Nanobody design against a bacterial divalent cation tolerance protein

The target is a bacterial divalent cation tolerance protein. The site spans strand residues N37, Y42 to W44 and E49 to S54, the loop residues P11, S12, P36 and P77 to V80, and K15 in a helix. All structures and effects on binding described here are computed, not measured, and may be mistaken.

Target sequence: MNYIVIYITTPSLEKGQEIADILVKEKLAACVNVIPNISSTYFWQGNIEKDDESLLIIKTRKDKFENLEKRVKEVHPYSVPEIIALPIIAGSNDYLKWIDESLDRD

Starting nanobody: EVQLVESGGGLVQPGGSLRLSCAASGYTLSDYRHGWYRQAPGKGREFVAAIKVSGSTKYADSVKGRFTISRDNSKNTVYLQMNSLRAEDTAVYYCAAKETGSFPKQYWGQGTQVTVSS

Numbering is sequential along each chain, without an antibody scheme. Replacements are always in the binder, and each design is built from and compared with the best so far, called the reference. At the start, CDR1 meets target P11, P77, Y78, E49 and D51, CDR2 touches P11 and K50, and CDR3 reaches from Y42 and W44 to the Y78 loop.

Design 1, S54R+K98R+T100I+S102P, is predicted to boost binding and becomes the reference. In CDR2, S54 only grazes target D52, whereas the longer R54 hydrogen-bonds to N37, S54 and the backbones of P36 and E53. In CDR3, R98 keeps the lysine's hydrogen bond to target Y42 and adds packing on it. I100 retains packing on target D51, E53 and Y78 but loses the threonine's hydrogen bonds, and P102 exchanges a bond to E82 for packing on V80 and E82. The added reach and packing plausibly outweigh the lost bonds.

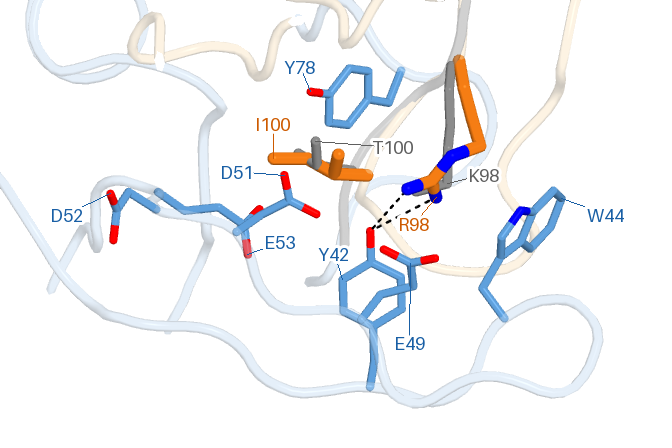
T100I and K98R near target Y42, W44, E53 and Y78, with old side chains gray, new ones orange and target residues blue. Throughout, dashed lines are the polar contacts of just the one model drawn; the text counts only contacts that most of the models share.

Design 2, D31F+R54N+R98F, makes predicted binding much weaker, with no reliable pose. In the reference, CDR1 residue D31 rests against target P11 and P77. Losing both arginines may matter, since asparagine is too short to reproduce the R54 network and phenylalanine cannot hydrogen-bond to target Y42.

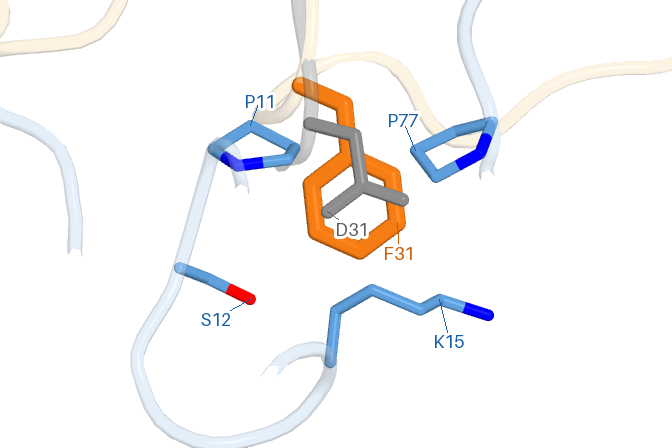
D31F beside target P11, K15 and P77.

With R98Y+G101R+P102R+F103W, design 3 is far inferior by the score and cannot be placed with confidence. Larger side chains at 101 to 103 may crowd CDR3 against target Y78, V80 and E82, although the loss of R98 could also contribute.

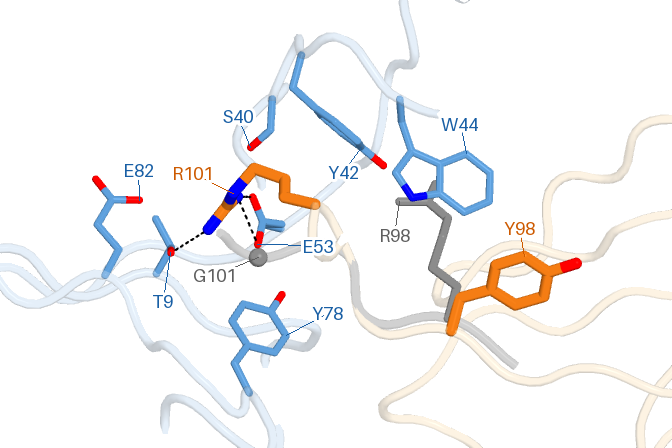
G101R and R98Y near target Y42, W44, E53 and Y78.

Design 4, Y32K+R33D+R98P+K105R, has a strongly negative predicted effect and an uncertain pose. Binder R33 forms salt bridges with target E49 and D51, which an aspartate would be expected to repel. The design also removes the Y32 ring from target Y78 and puts a rigid proline in place of R98.

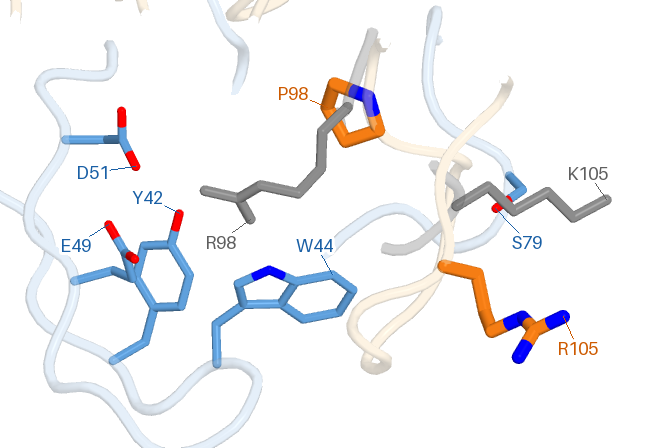
K105R and R98P near target Y42, W44 and S79, with the variant laid onto the earlier design's pose.

In design 5, K52Q+F103S+Q106E, the modelled interface deteriorates. Q52 loses the lysine's hydrogen bond to the target K50 backbone, and small, polar S103 gives up packing on V80. Binder R33 also loses its salt bridge to target D51. E106 packs on target W44, evidently without compensating.

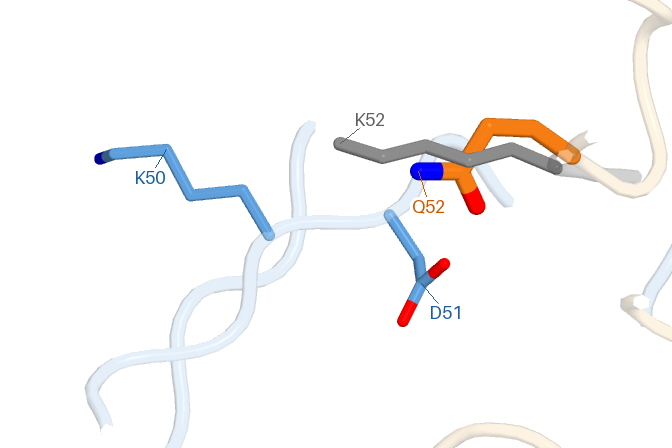
K52Q beside target K50 and D51.

Design 6, R98I+P102L+F103Y, is predicted to diminish binding sharply. I98 still packs on target W44 but loses the hydrogen bond and packing with Y42. L102 keeps only the contact with target E82, while Y103 stays on V80. Despite some gains elsewhere, the result suggests that hydrophobic packing cannot substitute for a long basic side chain at 98.

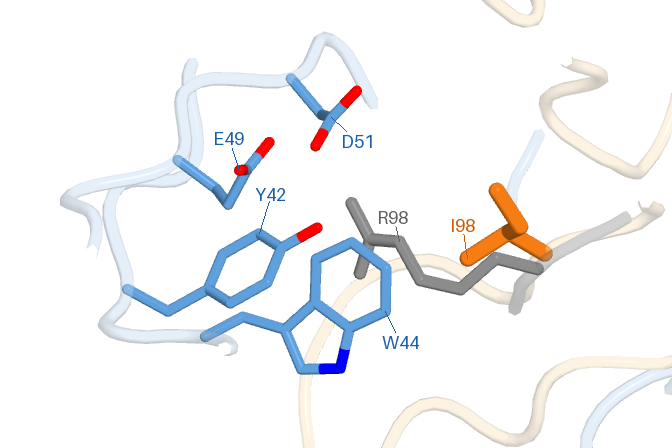
R98I near target Y42, W44, E49 and D51.

For design 7, Y32F+R33H+E99Q+P102R, predicted binding is much weaker and no dependable pose emerges. F32 lacks the hydroxyl that likely bonds to the target P77 backbone, and the shorter, mostly neutral H33 is a poor partner for E49 and D51. Q99 may also disturb the hydrogen bonds to target S79.

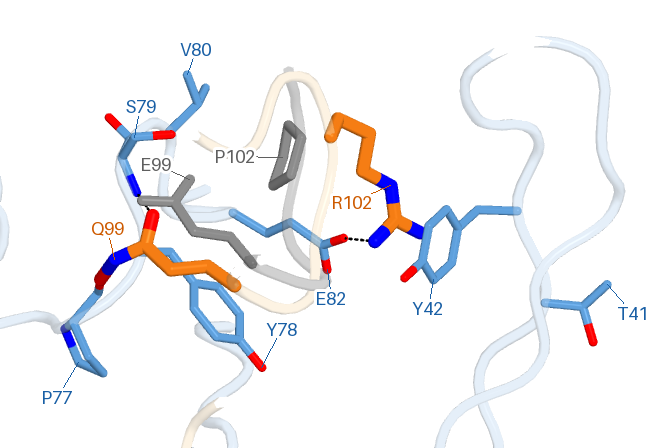
E99Q and P102R near target Y78, S79, V80 and E82.

Design 8, Y32R+E99Q+K105G+Q106G, is far inferior by the score, also without a settled pose. Like design 7, it alters both Y32 and E99, which together hold target P77 to S79. The new glycines may additionally loosen CDR3.

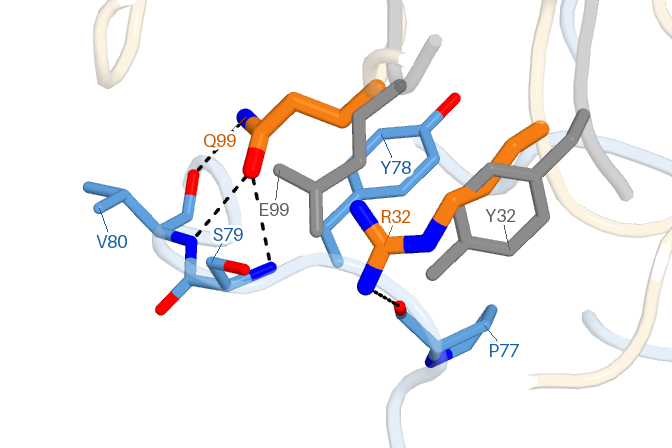
E99Q and Y32R near target P77 to V80.

Design 9, D31N+I100V+F103G, has a negative predicted effect. N31 preserves the aspartate's contacts, and V100 keeps the isoleucine's packing while adding target Y42 and a backbone bond to Y78. G103, however, scarcely reaches target V80, and binder P102 and K105 lose contacts too. As in design 5, lost hydrophobic cover at 103 is a plausible cause.

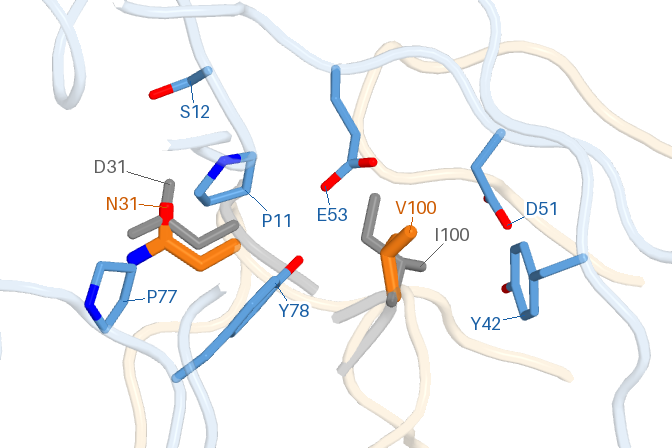
I100V and D31N near target P11, Y42, E53 and Y78.

With V53Y+I100F+P102T in design 10, the modelled interface deteriorates severely, leaving no credible pose. V53 sits against target P11 and I100 among D51, E53 and Y78, so aromatic rings may be too large for these places.

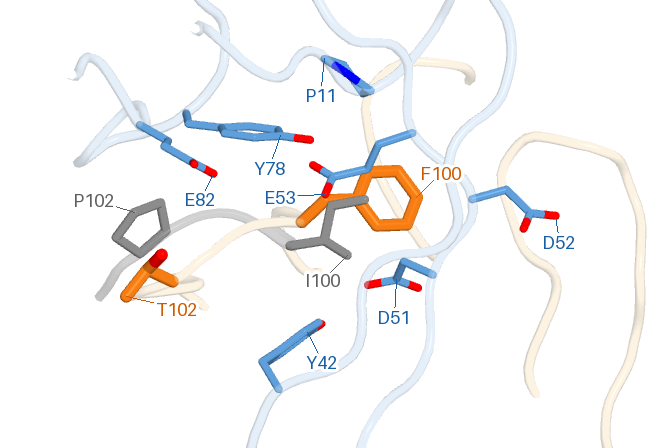
I100F and P102T near target D51, E53, Y78 and E82.

In design 11, R33K+K52F+P104G, the modelled interface improves, and this becomes the reference. K33 keeps the salt bridges to target E49 and D51 and adds a hydrogen bond to Y42. F52 trades the bond to the target K50 backbone for packing on D51. G104 replaces packing on target W44 with a backbone hydrogen bond, perhaps because glycine offers the amide hydrogen that proline lacks. Salt bridges also appear from binder D31 to target K15 and from binder R98 to target E49, although CDR1 loses contacts with Y78.

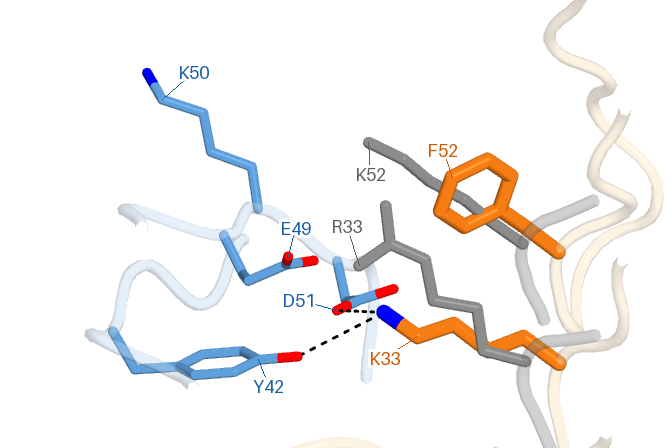
R33K and K52F near target Y42, E49, K50 and D51.

Design 12, F52V+R54W+G101I+F103Y, is predicted to diminish binding greatly, and its placement is unresolved. Tryptophan cannot reproduce the hydrogen-bond network of R54, and V52 offers target D51 less surface. Branched I101 may obstruct the close approach that lets G101 bond through its backbone to target Y42.

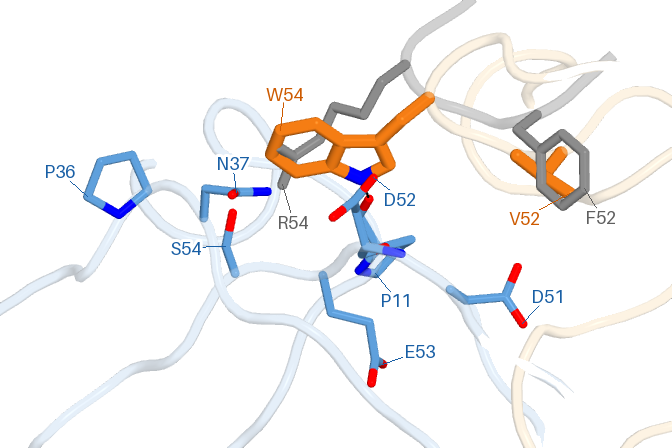
R54W and F52V near target P36, N37 and D51 to S54.

Design 13, F52Y+F103L+G104A, is superior by the score and becomes the reference. Y52 still packs on target D51 and L103 on V80, so that contact does not require a ring. A104 keeps the backbone bond to target W44 and adds packing, likely through its methyl group. Binder D31 and Y32 regain their contacts with target Y78, and I100 gains a backbone bond to it, while R98 loses its bond to Y42.

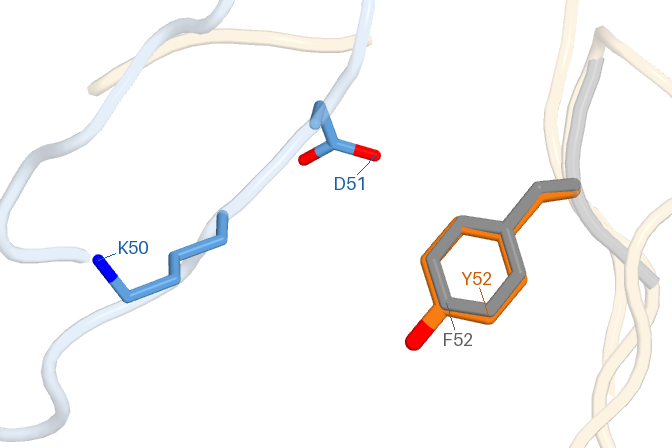
F52Y beside target K50 and D51.

Design 14, D31W+I100H+L103V, gives much weaker predicted binding. W31 packs on target K15 and P77 but forfeits the salt bridge, the P11 contact and the backbone bond to Y78. H100 gains hydrogen bonds to target D51 and E53, yet also loses P11 and the bond to Y78. V103 stays on target V80, but A104 loses its bond to W44. The larger residues may push the binder out of register.

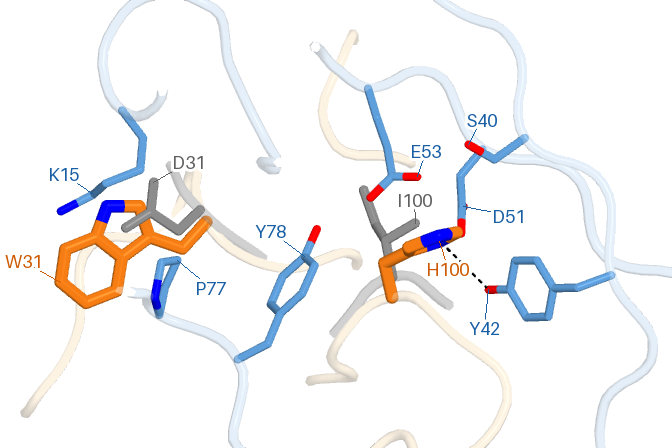
I100H and D31W near target K15, D51, E53 and Y78.

For design 15, D31L+E99T+A104Y, the predicted effect is strongly negative and the pose indeterminate. L31 cannot form a salt bridge with target K15, T99 may fall short of S79, and Y104 may be too bulky beside W44.

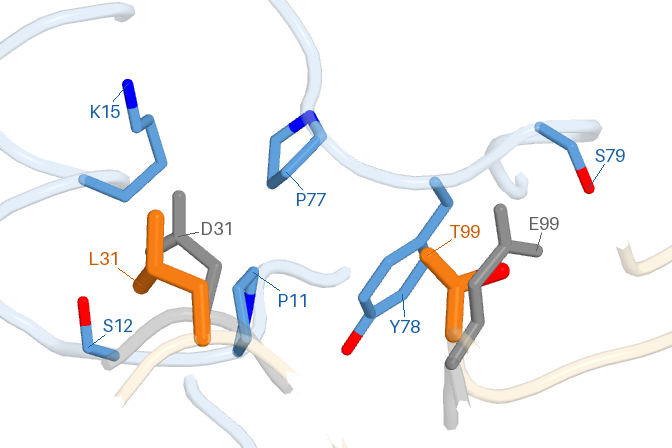
D31L and E99T near target K15, P77, Y78 and S79.

Design 16, Y52R+G101A+L103V, is far inferior by the score. R52 exchanges packing on target D51 for a salt bridge and bonds to the K50 backbone, and V103 still touches V80. However, A101 loses the backbone bond to target Y42, binder K33 loses its bond to Y42, and A104 loses its bond to W44. Even a methyl group at 101 may displace the loop, though V103 is also suspect, since design 14 shares it and loses the same W44 bond.

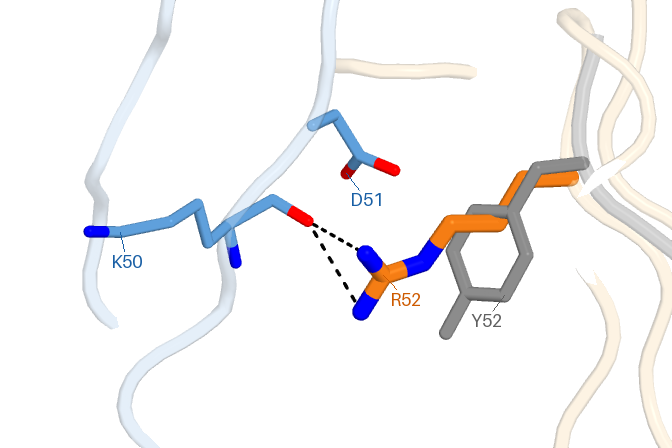
Y52R beside target K50 and D51.

Design 13 is the best overall, with a confidently modelled interface and much stronger predicted binding than the start. It carries R33K+K52Y+S54R+K98R+T100I+S102P+F103L+P104A.

Final nanobody: EVQLVESGGGLVQPGGSLRLSCAASGYTLSDYKHGWYRQAPGKGREFVAAIYVRGSTKYADSVKGRFTISRDNSKNTVYLQMNSLRAEDTAVYYCAAREIGPLAKQYWGQGTQVTVSS

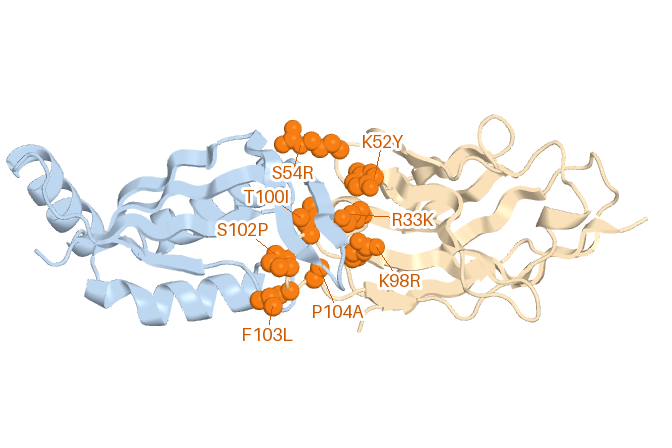
The final complex, with the target pale blue, the binder pale orange and side chains that differ from the start as orange spheres.

Because replacements always come in groups, preferences at single positions are inferences. The predictions favor basic residues at binder 33 and 98, facing target D51 and E49 beside Y42 and W44, and arginine at 54 to reach P36 and N37. They favor D31 near target K15, Y32 and E99 along P77 to S79, and an aromatic ring at 52 against D51. Packing is best served by V53 on target P11, isoleucine at 100 between Y42 and Y78, proline at 102, and leucine or phenylalanine at 103 on V80. Glycine at 101 and alanine at 104 appear to let the backbone bond to target Y42 and W44. The predictions argue against losing the positive charge at 33 or 98, large hydrophobic residues at 31, rings at 100, any side chain at 101, and very small residues at 103.